A loop proline, its rigid ring offering a small nonpolar surface, is the landmark of this site on an AlpA family transcriptional regulator from Betaproteobacteria. The binder is an antibody Fv, numbered sequentially along each chain. Every structure and outcome here is a model's prediction, untested by experiment.

Target: MSKGIFIPATLPLTGKSRWSTIQKYSPVSRETFRKLSLKGRAPRPERMGIRCTYYDNQELHRWLKDPANYQSN

Starting antibody: VH: QVQLVQSGAEVKKPGASVKVSCKASGYTFTDNAINWVRQATGQGLEWMGGMKPNSGITGYAQKFQGRVTMTTNTAISTAYMELSSLRSEDTAVYYCVRMGYILDGGKLYYRADPWGQGTLVTVSS VL: QSVLTQPPSASGTPGQRVTISCSGSSSIIGSISVSWYQQLPGTAPKLLIYSNNKRPSGVPDRFSGSKSGTSASLAIGGLQSEDEADYYCAAHHYIFGLLLVFGGGTRLTVL

At the start, the heavy CDR-H3 loop lies against that proline, target P27, and reaches across to P67 and A68. CDR-H2 meets target K24 to S26, while light Y94 meets target H61, L64 and K65. Each trial alters the parent sequence, meaning the best design so far.

## Trial 1

Is heavy I57F+K107H with light F96Y tolerated without loss of affinity? No, predicted affinity falls. Heavy H107 gains hydrogen bonds to target R41 and the A68 backbone, and light Y96 bonds to the target A9 backbone. However, heavy position 57 loses target K24, and heavy Y110 loses its bond to the target L64 backbone. New hydrogen bonds need not add up to a gain.

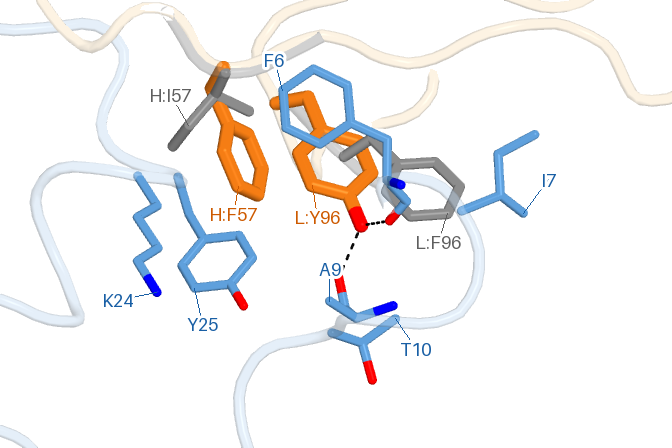
Light F96Y and heavy I57F near target A9, K24 and Y25, with old side chains gray, new ones orange and target residues blue. In every panel, a dashed line is a polar contact in that particular model; a bond that most other predictions lack is treated as absent in the text.

## Trial 2

Is heavy I57L+Y101F an improvement or a regression? A regression in predicted binding. Heavy F101 touches target P27 and V28 as the tyrosine did, while heavy L57 keeps target Y25 but loses K24. Heavy Y110 again loses its backbone bond, which may contribute.

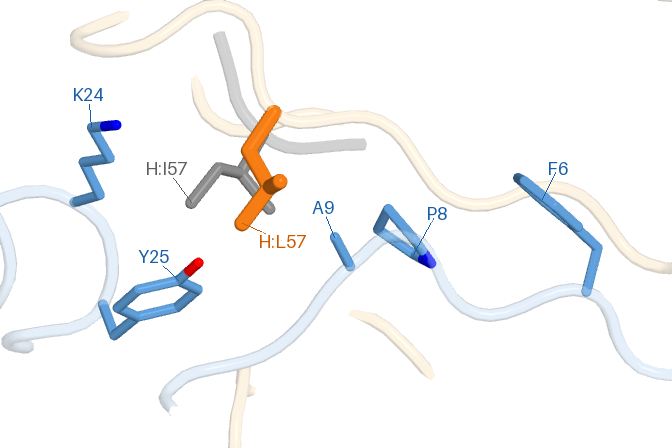
Heavy I57L beside target K24 and Y25.

## Trial 3

Does heavy M99R with light I32Y+I95S leave binding unchanged? No, predicted binding goes up, and this becomes the parent sequence. The larger light Y32 rests against target K65, which isoleucine only grazed, and light S95 makes a new contact with target T10. Either could help, as could an indirect effect of heavy position 99, which has no lasting target contact before or after.

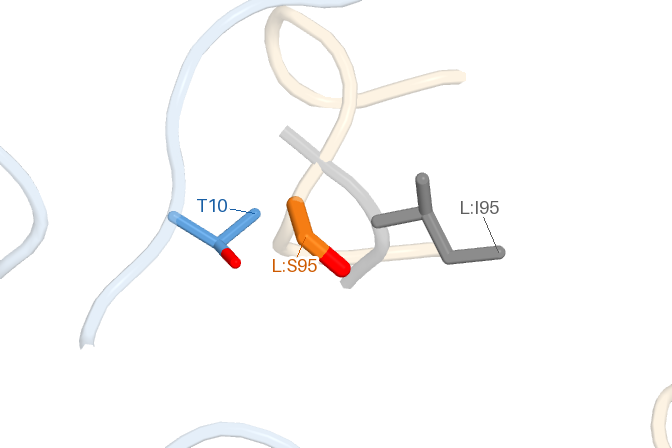
Light I95S beside target T10.

## Trial 4

Is light S51R+F96Q worth making? Probably not; binding is predicted to fall sharply. Light R51 gains a salt bridge to target D66, light position 96 trades target P8 for I7, and heavy K107 loses its packing against target R41. Replacing an aromatic ring with a polar amide beside nonpolar residues may cost more than the salt bridge returns.

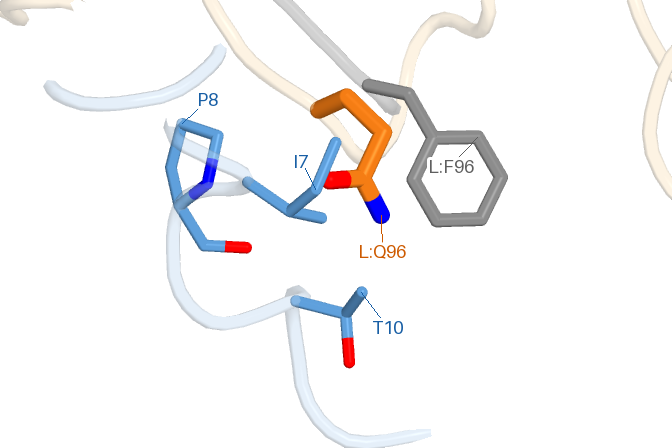
Light F96Q near target I7, P8 and T10.

## Trial 5

Is heavy I57F+K107H tolerated without loss of affinity? Yes, predicted affinity is about the same, and the parent sequence stays. Histidine replaces a positive charge near target R41 with a hydrogen bond, while heavy F57 keeps target K24 but loses Y25, so the effects may cancel. This casts suspicion on light F96Y in trial 1, although the parent sequence differed there.

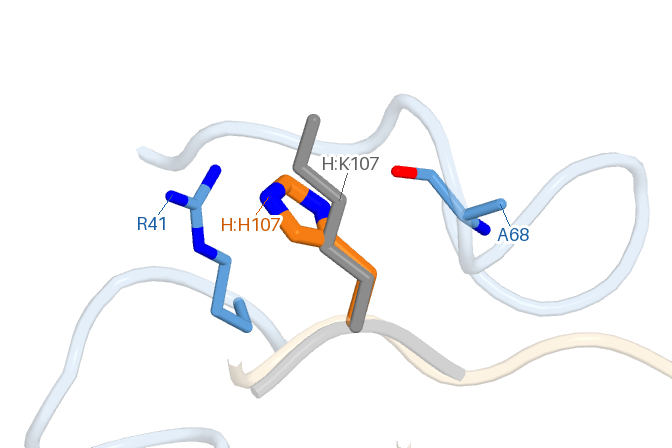
Heavy K107H beside target R41 and A68.

## Trial 6

Does heavy T58W+Y101T move binding forward or back? Forward, by prediction, and both substitutions are kept. Heavy position 58 only brushes target P8, before and after. The smaller heavy T101 gives up target V28 but still touches P27, while heavy N32 and K52 gain hydrogen bonds to the target backbone at P27 and Q23, respectively. Removing the bulky ring may let neighbouring loops settle closer.

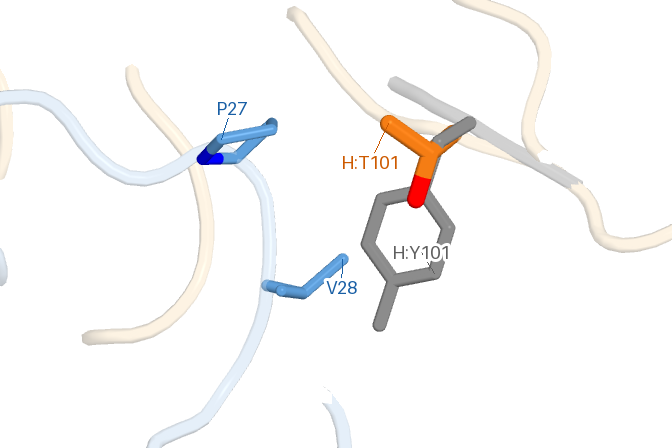
Heavy Y101T beside target P27 and V28.

## Trial 7

Does heavy K52Y+I57E leave binding unchanged? No, modelled binding goes down. The lysine donated hydrogen bonds to the target backbone at Q23 and S26; tyrosine instead lies against target P8. Glutamate loses the isoleucine's packing against target K24 and Y25 and forms no salt bridge with K24. The antibody shifts, and fresh contacts from heavy P53 and N54 apparently fail to compensate.

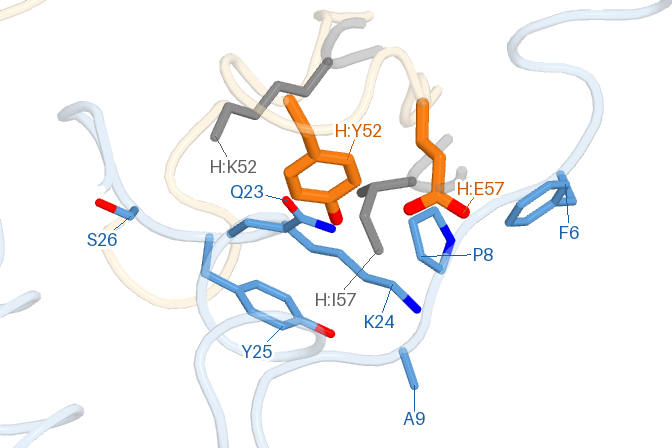
Heavy K52Y+I57E near target P8 and Q23 to S26.

## Trial 8

Would heavy N32W with light L99I be worthwhile? Probably not; weaker binding is expected. Light I99 gains contact with target I5 and I7, but heavy W32 loses the asparagine's bond to the target P27 backbone and finds no stable partner. Heavy K52 also loses its backbone bonds, suggesting that these polar links outweigh the added nonpolar contact.

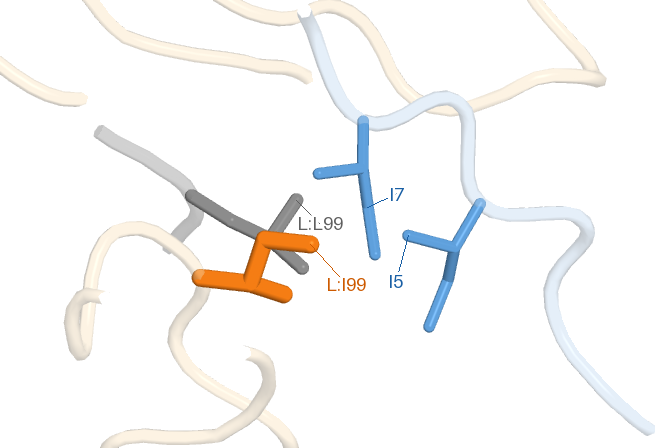
Light L99I beside target I5 and I7.

## Trial 9

Can the antibody take heavy K52L+G59T without losing affinity? No, computed affinity drops. Heavy T59 gains packing against target F6, but leucine's side chain cannot donate the lysine's hydrogen bonds to target Q23 and S26. The bond from heavy N32 to target P27 also disappears, so lost backbone recognition is again a plausible cause.

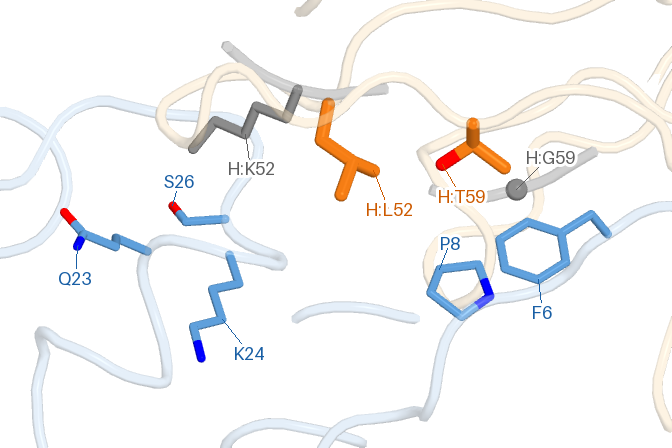
Heavy K52L+G59T near target F6, Q23, K24 and S26.

## Trial 10

Is heavy L108P with light Y94W+F96D an improvement or a regression? A large regression in predicted binding. The complex cannot be modelled reliably, so only the old contacts offer clues. Heavy L108 nestled against target V28, L36 and P67 and bonded backbone to backbone with A68; proline restricts the backbone and lacks its amide hydrogen. Tryptophan adds bulk where light Y94 met target L64 and K65, and aspartate puts a charge where light F96 met target I7 and T10. Any of these could be responsible.

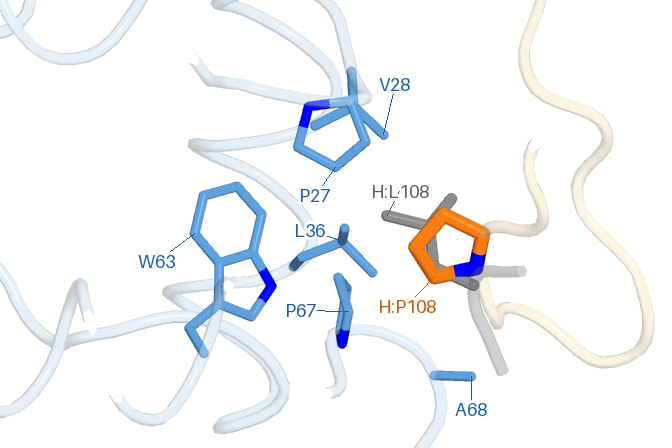
Heavy L108P with target V28, L36, P67 and A68.

## Trial 11

Does binding stay the same with heavy T101Y+K107R? No, it is predicted to weaken. The restored tyrosine regains target V28, but heavy N32 loses its bond to target P27, mirroring trial 6. Heavy R107 bonds to the target A68 backbone, yet holds a positive charge close to target R41. Crowding, repulsion or both may be at work.

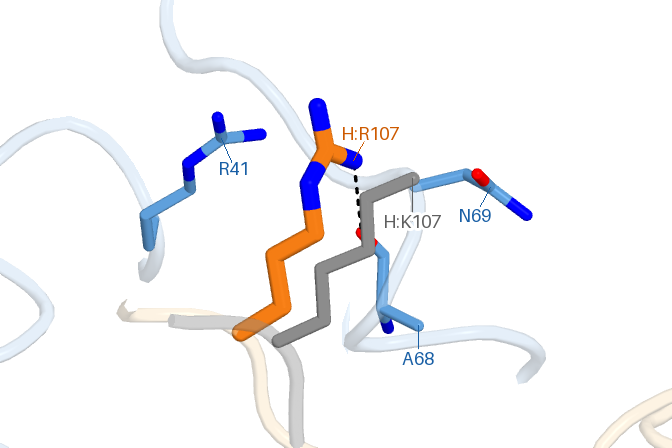
Heavy K107R near target R41, A68 and N69.

## Trial 12

Is heavy I57L with light H93I worth making? Probably, yes. A gain in binding is predicted, and both join the parent sequence. Heavy L57 keeps target Y25 and exchanges K24 for A9, while heavy K52 picks up packing against target K24. Light position 93 has no lasting target contact either way. Since I57L also appeared in the weaker variant of trial 2, its value may depend on context, or light I93 may help indirectly.

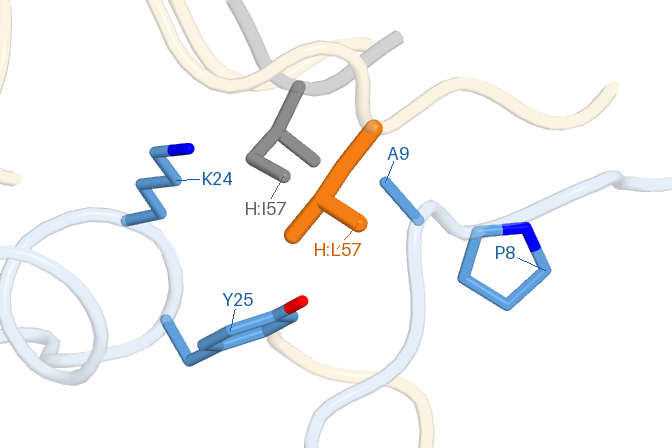
Heavy I57L near target A9, K24 and Y25.

## Trial 13

Is heavy K52N+Y110R tolerated without loss of affinity? No, a large loss is predicted. Asparagine, shorter than lysine, loses the bonds to the target backbone at Q23, K24 and S26. Heavy R110 still bonds to the target L64 backbone but lacks the ring's packing against P27, L64 and P67. Heavy N32 and T101 also let go of target P27, and this broad retreat from the proline may explain the size of the drop.

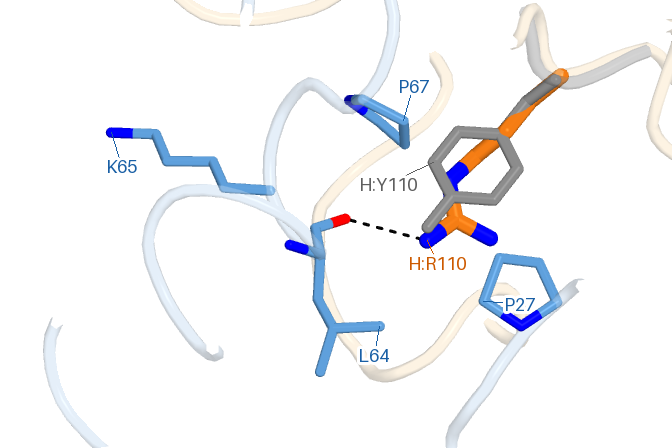
Heavy Y110R among target P27, L64 and P67.

## Trial 14

Is heavy L103A+L108M+Y110F a step up or down from the parent sequence? A long step down in predicted binding. Heavy A103 loses faint contacts with target T32 and L36. Heavy M108 keeps most of the leucine's contacts but misses target P67. Heavy F110, lacking a hydroxyl, loses both the hydrogen bond and the packing at target L64. These losses within one loop may compound.

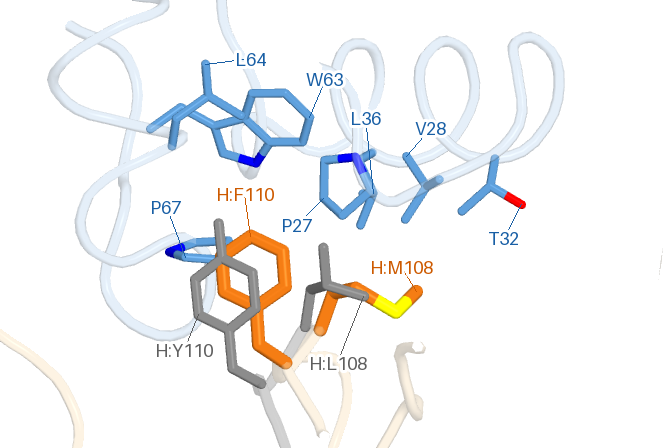
Heavy L108M+Y110F near target P27, V28, L36, L64 and P67.

## Trial 15

Does heavy Y110F with light Y32I leave binding unchanged? No, predicted binding declines. Heavy F110 again keeps target P27 and P67 but loses L64, and light I32 gives up a faint contact with target K65. Light F96 also parts from target Y25 and L64. The recurring loss points to the heavy Y110 hydroxyl, though Y110F is never tested alone.

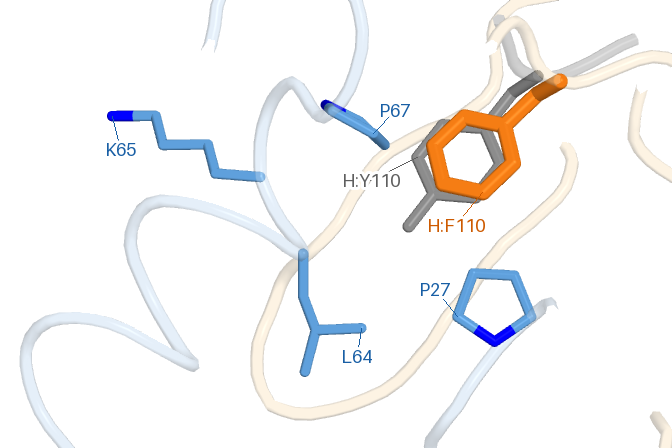
Heavy Y110F among target P27, L64, K65 and P67.

## What the target wants

The best design comes from trial 12 and is predicted to bind far better than the start, with a confidently modelled interface. It carries heavy I57L+T58W+M99R+Y101T and light I32Y+H93I+I95S.

Final antibody: VH: QVQLVQSGAEVKKPGASVKVSCKASGYTFTDNAINWVRQATGQGLEWMGGMKPNSGLWGYAQKFQGRVTMTTNTAISTAYMELSSLRSEDTAVYYCVRRGTILDGGKLYYRADPWGQGTLVTVSS VL: QSVLTQPPSASGTPGQRVTISCSGSSSIIGSYSVSWYQQLPGTAPKLLIYSNNKRPSGVPDRFSGSKSGTSASLAIGGLQSEDEADYYCAAHIYSFGLLLVFGGGTRLTVL

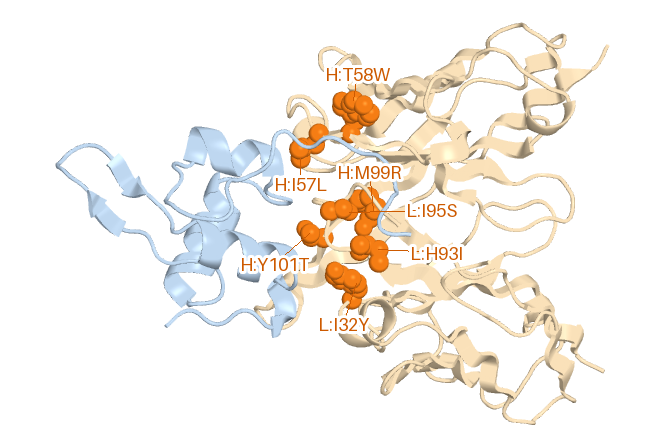
The whole final complex, with the target pale blue, the antibody pale orange and side chains that differ from the start as orange spheres.

Because substitutions always come in groups, preferences at single positions are inferences. The predictions favor hydrogen-bond donors facing the target backbone from Q23 to P27: a long lysine at heavy 52 and an asparagine at heavy 32, with a small threonine at heavy 101 beside the proline. They favor tyrosine at heavy 110, whose ring covers target P27 and P67 while its hydroxyl reaches L64, and leucine at heavy 108 against target V28, L36 and P67. A nonpolar residue at heavy 57 and phenylalanine at light 96 cover target Y25, and light Y94 meets target H61, L64 and K65.

The predictions disfavor replacing heavy K52 or Y110, large rings at heavy 32 or 101, and polar or charged groups at light 96. Proline at heavy 108, glutamate at heavy 57 and arginine beside target R41 are also suspect. Above all, they favor preserving the backbone bonds and packing around target P27 over adding contacts elsewhere.